# Side-chain swaps in a minibinder against the toxin RelE

The starting design is a 76-residue minibinder that lays three β-strands against its target, the addiction module toxin RelE from Bacillota.

Target sequence: MAYKVFYDSRAVDDLAKIDNSSKRIILKTISRVAENPLSRAEGGYGWPLGNKSGRDLTNLLKIKMRGLGYRVVYQLKRTEESMEIIVIGVRADEEVYRLAYERILNNK

Starting design: ELKLKDLKAIALPSEGEGKAEYLVFFLYKDKDGRIRAGEPATLTFDKKPKSMSEEEFKKIVDKAIEELAKEFVKEQ

The predicted pose of the binder on its target:
């Protein structure tokens, strides 16, 4: 059963800036990941972020799009069986992680 | 209750093998105010006739997307 997919409003804004060819790949990949968004260690498609540069990102996972250069960061909510897309961004890892951290903190 | 005006459809053309194919994604706010993705859909058309303009073909595609959106709203 695929997990429900939610979007942070700012991730919708991220998506709107992306060309249609890349957007198609990104959205199709998110749908595939939603079929099993658990971590790689759990047999899923997600890459845990962990603790990065003093930022606690342990509830977040990423999707890599090899050859495309985008990262998608999502929050996995196991009880709800949902994933929430937090950031869709270019491959500058530190910038993507910083942005995800800020968005999670500024969620309310 | 979801209304058509509150549904966003994102239609993305794909590389077709002699066909025009679109992957259609729906985004909407649920009753809790969260932005949710609906199940994606695929629209497939025969290739555009040579005599038809790109604008005319786009209108046909846009109409099909609108019909998909109406069905999606009814199912919610």
């Amino acid at each position: 059963m695929a997990y429900k997919v939610f979007y942070d409003s700012r991730a919708v804004d991220d998506l709107a800036k992306i060309d249609n060819s890349s957007k198609r790949i990104i959205l199709k990949t998110i749908s595939r990941v939603a079929e099993n968004p658990l971590s790689r260690a759990e047999g899923g498609y997600g890459w845990p972020l962990g603790n990065k540069s003093g930022r606690d990102l342990t509830n977040l996972l990423k999707i890599k799009m090899r050859g495309l250069g985008y990262r998608v960061v999502y929050q996995l909510k196991r009880t709800e069986e949902s994933m929430e897309i937090i950031v869709i961004g270019v491959r500058a890892d530190e910038e993507v992680y910083r942005l995800a951290y800020e968005r999670i903190l500024n969620n309310k | 209750e979801l209304k058509l005006k509150d549904l966003k459809a994102i239609a993305l053309p794909s590389e077709g093998e002699g066909k025009a194919e679109y992957l259609v994604f729906f985004l909407y706010k649920d009753k809790d105010g969260r932005i949710r993705a609906g199940e994606p859909a695929t629209l497939t058309f025969d290739k555009k006739p040579k005599s038809m303009s790109e604008e005319e073909f786009k209108k046909i595609v846009d109409k099909a997307i609108e019909e998909l959106a109406k069905e999606f709203v009814k199912e919610q």

The binder's third strand pairs with a target strand through backbone hydrogen bonds, from Ile35 to target Tyr7 and from Ala37 to target Val5. Binder Arg34 forms a salt bridge with target Glu80. On the first two strands, Leu12, Ser14, Leu23 and Phe25 cover the target helix that carries Asn20, Lys23, Arg24, Leu27 and Lys28.

All structures and changes in binding are computed predictions, unconfirmed by experiment. Each variant is made from, and compared with, the best design so far, called the template. Swaps always refer to the binder.

## 1. p.Phe25Leu + p.Ile60Lys

Binder Phe25, on the second strand, rests on target Leu27, while Ile60 sits in a helix with no lasting target contact. The calculation favors the pair, which becomes the template. Leu25 still meets target Leu27, and Lys60 stays off the interface. The contacts do not explain the gain, and this variant cannot assign it to either swap.

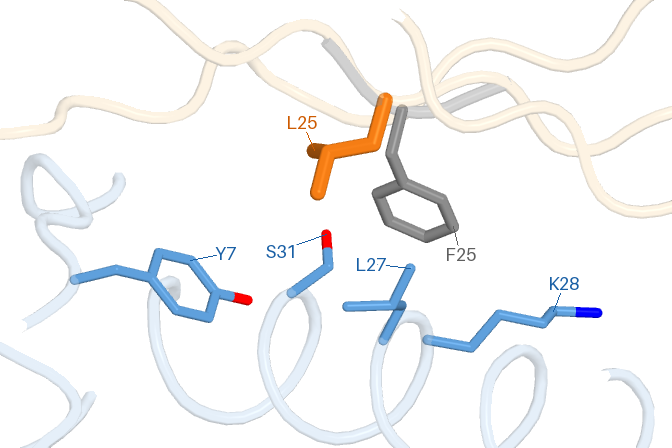
Close-up of p.Phe25Leu, with the old side chain gray, the new one orange, and target Tyr7, Leu27, Lys28 and Ser31 blue. These views use one predicted model apiece and draw its polar contacts as dashes; the text goes by what most predictions agree on, which may be fewer bonds.

## 2. p.Arg34Leu + p.Glu39Met

Binder Arg34 lies against target Phe6 and pairs with Glu80, close to the like charge of Lys77. Binder Glu39, in a loop, grazes target Ala2. The predicted effect is strongly negative. No reliable pose emerges, so the new contacts are unknown. Loss of the salt bridge is a plausible cause, although the swaps are not separated.

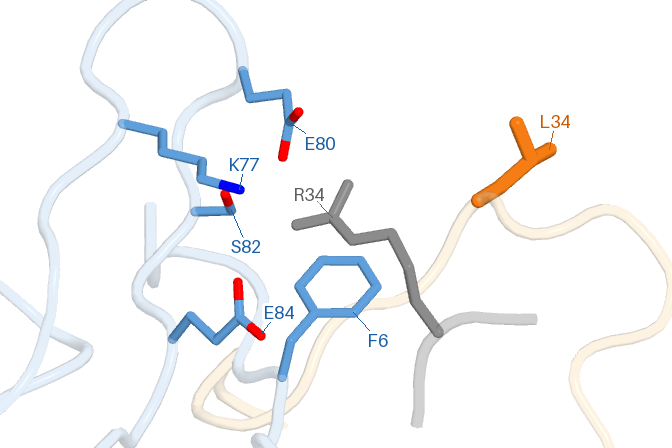
The p.Arg34Leu swap, laid onto the template's pose, with target Phe6, Lys77, Glu80 and Glu84.

## 3. p.Ile35Val + p.Glu39Ala

Binder Ile35 contacts target Tyr7, Ser9 and Val12, whereas binder Glu39 hardly reaches target Ala2. The calculation finds little difference, and the template stands. Val35 keeps the backbone bond and packing with target Tyr7 but loses the other contacts, which suggests that they are secondary. Ala39 has no steady partner.

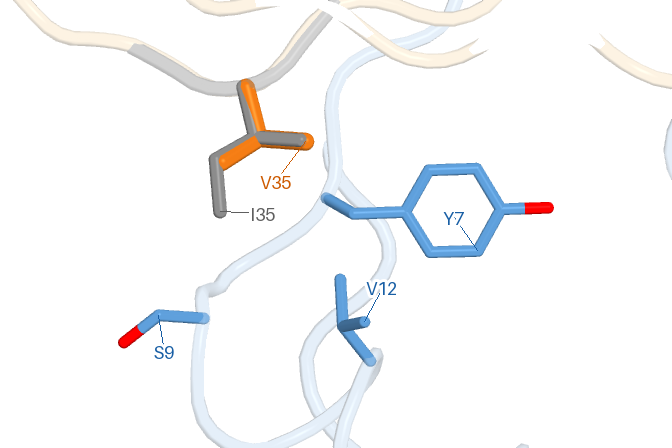
The p.Ile35Val swap beside target Tyr7, Ser9 and Val12.

## 4. p.Arg36Phe

On the third strand, binder Arg36 lies across target Lys4 and Phe6. The predicted effect is neutral, and the swap is not kept. Phe36 covers the same residues, and binder Leu27 gains contact with target Val12. Position 36 seems to supply packing surface more than charge.

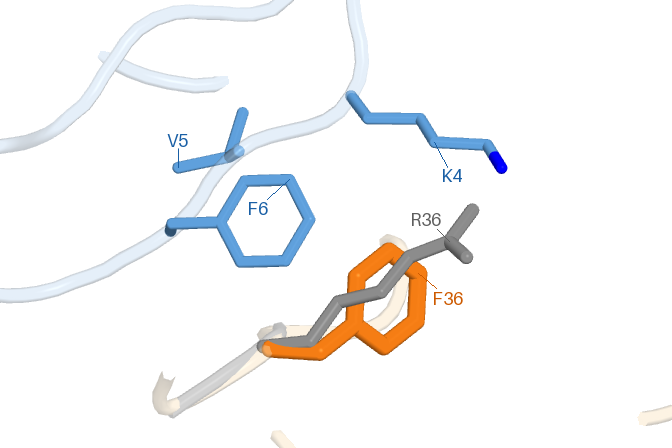
The p.Arg36Phe swap with target Lys4, Val5 and Phe6.

## 5. p.Glu39Lys

This swap reverses the charge of binder Glu39, which only brushes target Ala2. It is favored by the calculation and joins the template. Lys39 makes just a glancing contact with target Ser31, so packing does not explain the gain. A longer-range electrostatic effect is possible.

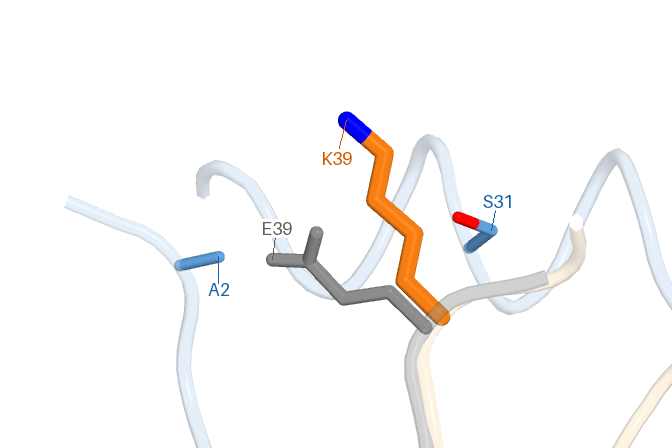
The p.Glu39Lys swap with target Ala2 and Ser31.

## 6. p.Arg36Leu + p.Ala37Ile

Binder Arg36 covers target Lys4 and Phe6. Its neighbor Ala37 fits against target Val5 and Tyr7 and bonds to the Val5 backbone. The calculation strongly disfavors the variant. Leu36 retains its partners, but Ile37 loses both the bond and the packing with target Val5, and binder Leu27 leaves target Tyr7. The bulkier isoleucine probably pries the paired strands apart, though it is not tested alone.

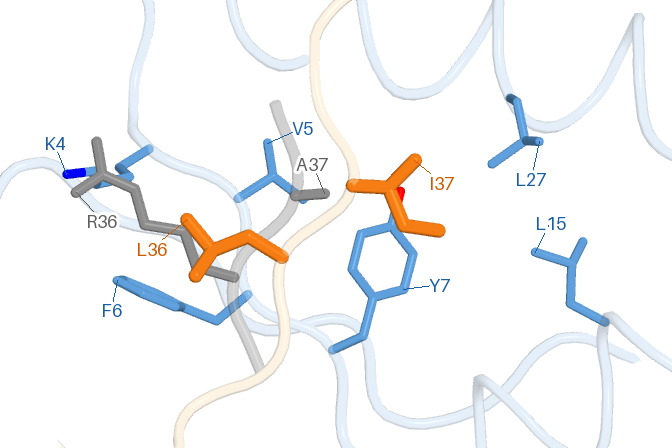
The p.Arg36Leu + p.Ala37Ile swaps with target Lys4, Val5, Phe6 and Tyr7.

## 7. p.Leu12Phe

Binder Leu12, on the first strand, sits against target Asn20, Lys23 and Arg24. Predicted binding is essentially unchanged, so the template stays. Phe12 also reaches target Leu27, as do binder Leu23 and Pro40. However, binder Pro13 loses its backbone hydrogen bond to target Arg24, and some packing on target Lys28 and Tyr7 disappears. Gains and losses appear to cancel.

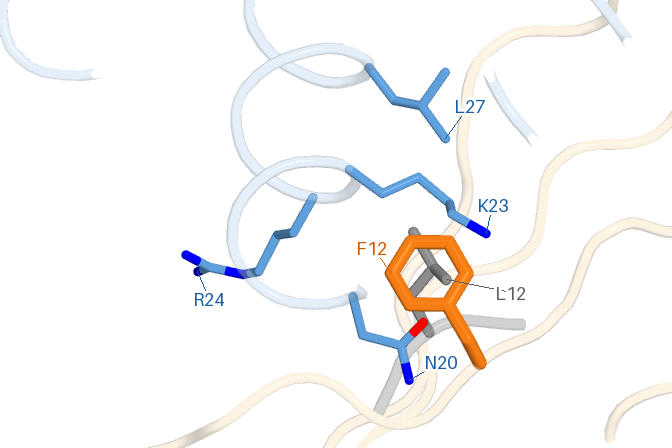
The p.Leu12Phe swap with target Asn20, Lys23, Arg24 and Leu27.

## 8. p.Ile10Leu

Binder Ile10, also on the first strand, skims target Leu15 and Lys23. The calculation is indifferent to the swap, and it is dropped. Leu10 grazes only target Leu15, consistent with a peripheral site that accepts either isomer.

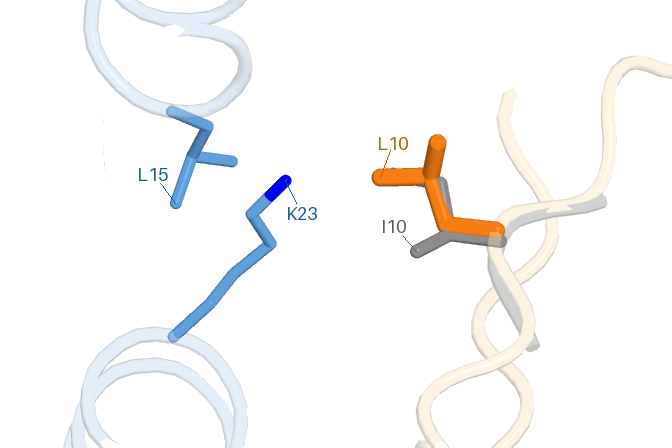
The p.Ile10Leu swap near target Leu15 and Lys23.

## 9. p.Ile10Val + p.Arg34Met

Binder Ile10 lightly touches target Leu15 and Lys23. In this template, Arg34 rests on target Phe6 and forms salt bridges with both Glu80 and Glu84. A large negative effect is predicted. The pose shifts: Met34 merely leans on target Glu84, and Val10 brushes target Val12. Both variants that remove the charge at position 34 fare badly, suggesting that it anchors the binder, but each carries a second swap.

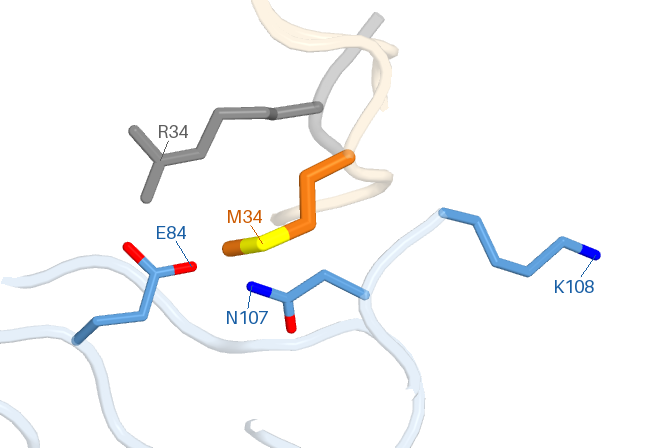
The p.Arg34Met swap, with the old binder laid onto the new pose, beside target Glu84, Asn107 and Lys108.

## 10. p.Leu12Val

This swap shortens binder Leu12 where it meets target Asn20, Lys23 and Arg24. The predicted effect is positive, and the variant becomes the template. Val12 keeps the same partners. Binder Pro13 trades its hydrogen bond to target Arg24 for packing on Asn20, binder Leu23 reaches target Leu27, and binder Leu27 meets target Val12. Valine is compact and suits β-strands, so it may let its neighbors settle onto the target.

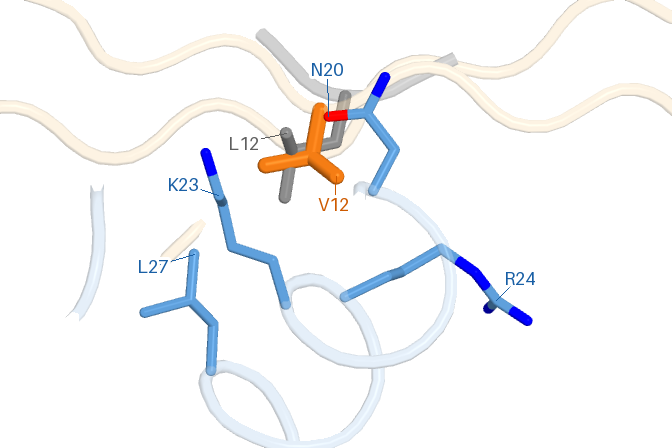
The p.Leu12Val swap with target Asn20, Lys23, Arg24 and Leu27.

## 11. p.Val12Lys

A long, positive side chain replaces binder Val12 beside target Asn20, Lys23 and Arg24. The variant is disfavored by the calculation. Lys12 gives up that packing, hydrogen-bonding instead to the backbone of target Lys17 and, through its own backbone, to Asn20. Binder Ser14 and Leu23 lose target Arg24 and Leu27, respectively. Repulsion from the basic helix may drive this rearrangement, which the new hydrogen bonds apparently cannot offset.

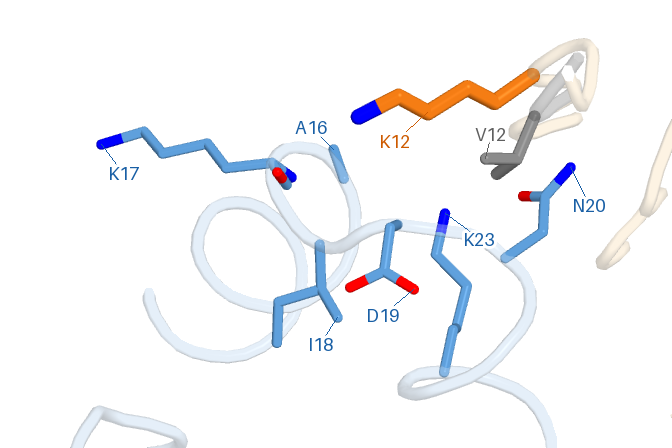
The p.Val12Lys swap, with the old binder laid onto the new pose, near target Lys17, Asn20 and Lys23.

## 12. p.Val12Gln + p.Pro13Tyr

Binder Val12 contacts target Asn20, Lys23 and Arg24, and binder Pro13 shares Asn20. Here the predicted effect is strongly negative. Gln12 preserves the packing and adds a backbone hydrogen bond to target Arg24, while Tyr13 finds no stable partner. Greater polarity at position 12 or loss of the rigid proline could be responsible, but the contacts hardly account for so large a drop.

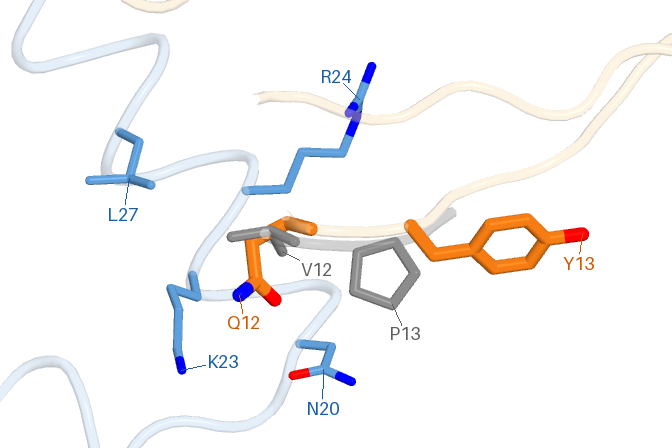
The p.Val12Gln + p.Pro13Tyr swaps with target Asn20, Lys23, Arg24 and Leu27.

## 13. p.Val12Asp + p.Leu23Trp

Binder Val12 lies on target Asn20, Lys23 and Arg24, and binder Leu23 on target Arg24, Leu27 and Lys28. The pair is heavily disfavored by the calculation. Asp12 forms salt bridges with target Arg24 and Lys28 but leaves Asn20 and Lys23. Trp23 and binder Ser14 both lose target Arg24. The new charge, the large ring or both probably displace the sheet, so complementary charge seems insufficient here.

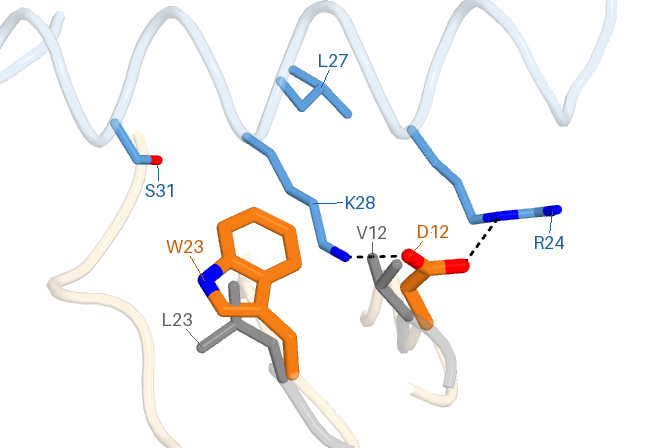
The p.Val12Asp + p.Leu23Trp swaps, with the old binder laid onto the new pose, beside target Arg24, Leu27 and Lys28.

## 14. p.Leu25Phe

Binder Leu25, which now touches target Tyr7 and Leu27, reverts to the starting residue. The calculation disfavors the reversion. Phe25 holds target Leu27 but misses Tyr7, so leucine appears to fit better between them. This single swap supports a role for Leu25 in the gain of variant 1.

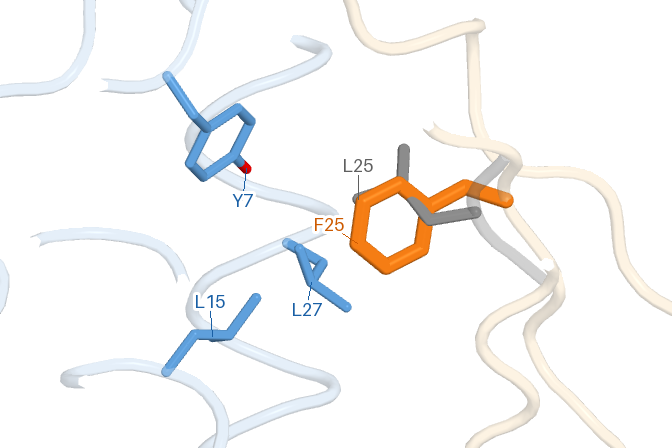
The p.Leu25Phe swap with target Tyr7, Leu15 and Leu27.

## 15. p.Arg36Tyr

Tyrosine replaces binder Arg36 over target Lys4 and Phe6. No appreciable change is predicted, and arginine stays. Tyr36 keeps both contacts, as phenylalanine does, suggesting that a ring can stand in for arginine's long side chain.

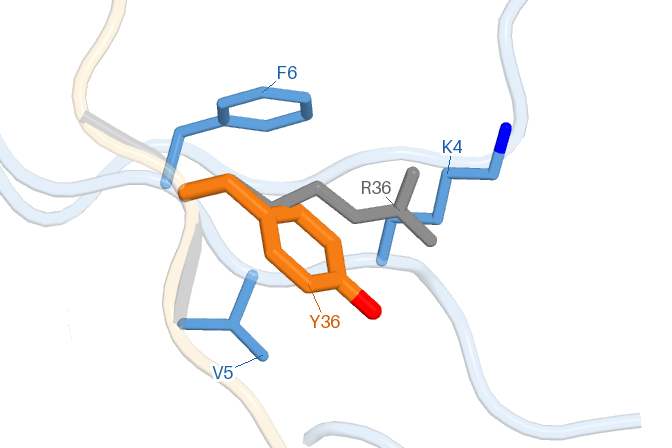
The p.Arg36Tyr swap with target Lys4, Val5 and Phe6.

## 16. p.Leu23Ile

Binder Leu23, on the second strand, spans target Arg24, Leu27 and Lys28. The variant comes out level in the calculation and is not adopted. Ile23 keeps target Arg24 and Lys28 but loses Leu27, a contact that therefore seems dispensable.

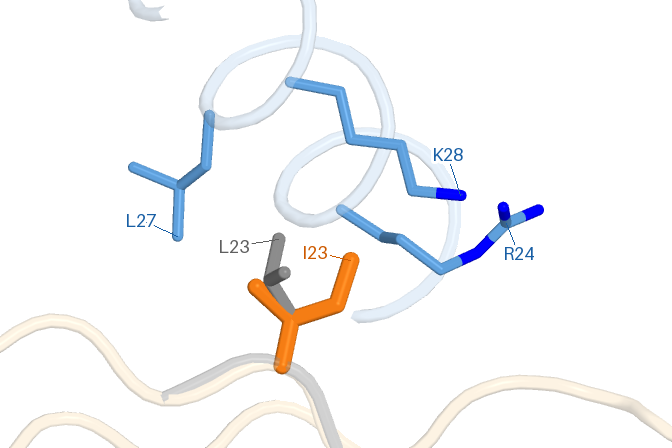
The p.Leu23Ile swap with target Arg24, Leu27 and Lys28.

## 17. p.Val12Phe + p.Arg36Tyr

Binder Val12 faces target Asn20, Lys23 and Arg24, and binder Arg36 faces target Lys4 and Phe6. Together the swaps have a negative predicted effect. Both rings keep these partners, and Phe12 adds target Leu27, but binder Pro13, Leu23 and Leu27 lose target Asn20, Lys28 and Tyr7, respectively. Since Tyr36 alone is neutral, Phe12 is the likely cause. This agrees with variant 7, where phenylalanine only matches the leucine that valine later surpasses.

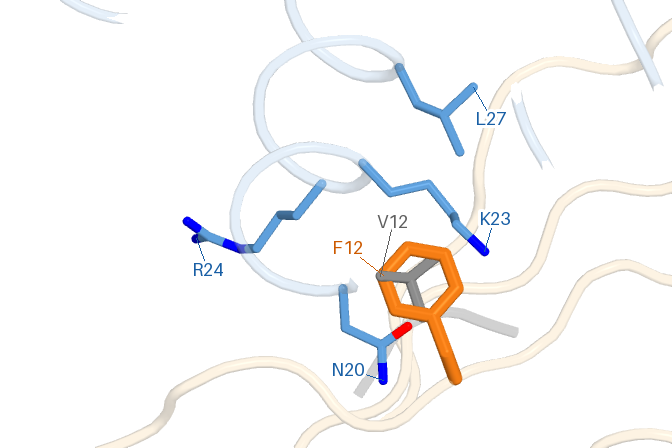
The p.Val12Phe swap with target Asn20, Lys23, Arg24 and Leu27.

## 18. p.Val12Trp

The largest side chain replaces binder Val12 against target Asn20, Lys23 and Arg24. The calculation disfavors it by a wide margin. Trp12 reaches target Leu15 and Leu27 but loses Arg24, and the same neighboring contacts vanish as in variant 17. The indole probably gains its own packing at the expense of the surrounding sheet.

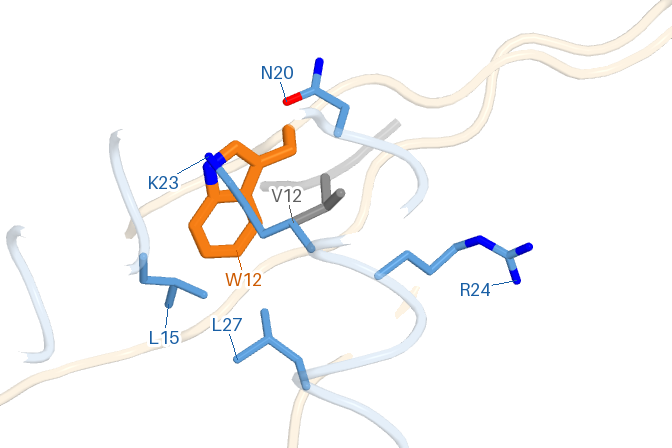
The p.Val12Trp swap with target Leu15, Asn20, Lys23, Arg24 and Leu27.

## The final design and what RelE wants from a binder

The best design is variant 10, which carries p.Leu12Val + p.Phe25Leu + p.Glu39Lys + p.Ile60Lys. The calculation strongly favors it over the start and models its interface with confidence.

Final design: ELKLKDLKAIAVPSEGEGKAEYLVLFLYKDKDGRIRAGKPATLTFDKKPKSMSEEEFKKKVDKAIEELAKEFVKEQ

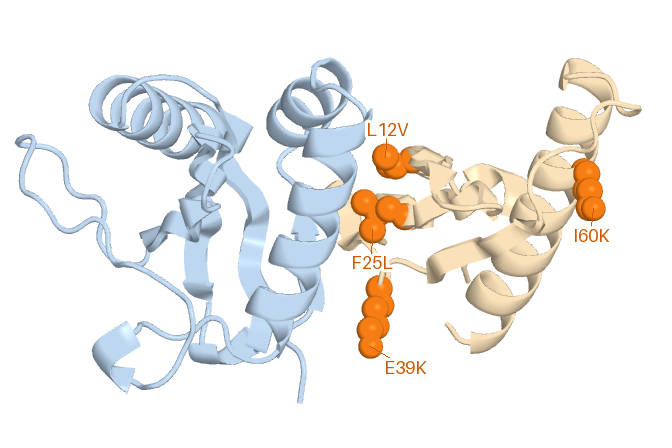
The whole final complex, with the target pale blue, the binder pale orange and the side chains that differ from the start as orange spheres.

The predictions favor a binder whose third strand pairs with target Val5 and Tyr7. Binder position 35 accepts isoleucine or valine, and position 36 accepts arginine, phenylalanine or tyrosine. A small Ala37 and a positive Arg34 facing target Glu80 appear worth keeping, although that evidence comes from double swaps. Lysine is preferred to glutamate at loop position 39, while the contribution of Lys60 is unresolved.

Against the target helix, the predictions favor modest aliphatic side chains: valine at binder position 12, leucine or isoleucine at 23, and leucine at 25. Binder Leu27 extends this surface to target Tyr7 and Val12. Aromatic rings at 12 and 25 are best avoided, as is lysine at 12, and glutamine or aspartate there appears only in disfavored pairs. In these models, an added contact or salt bridge brings no benefit when neighboring residues lose their packing.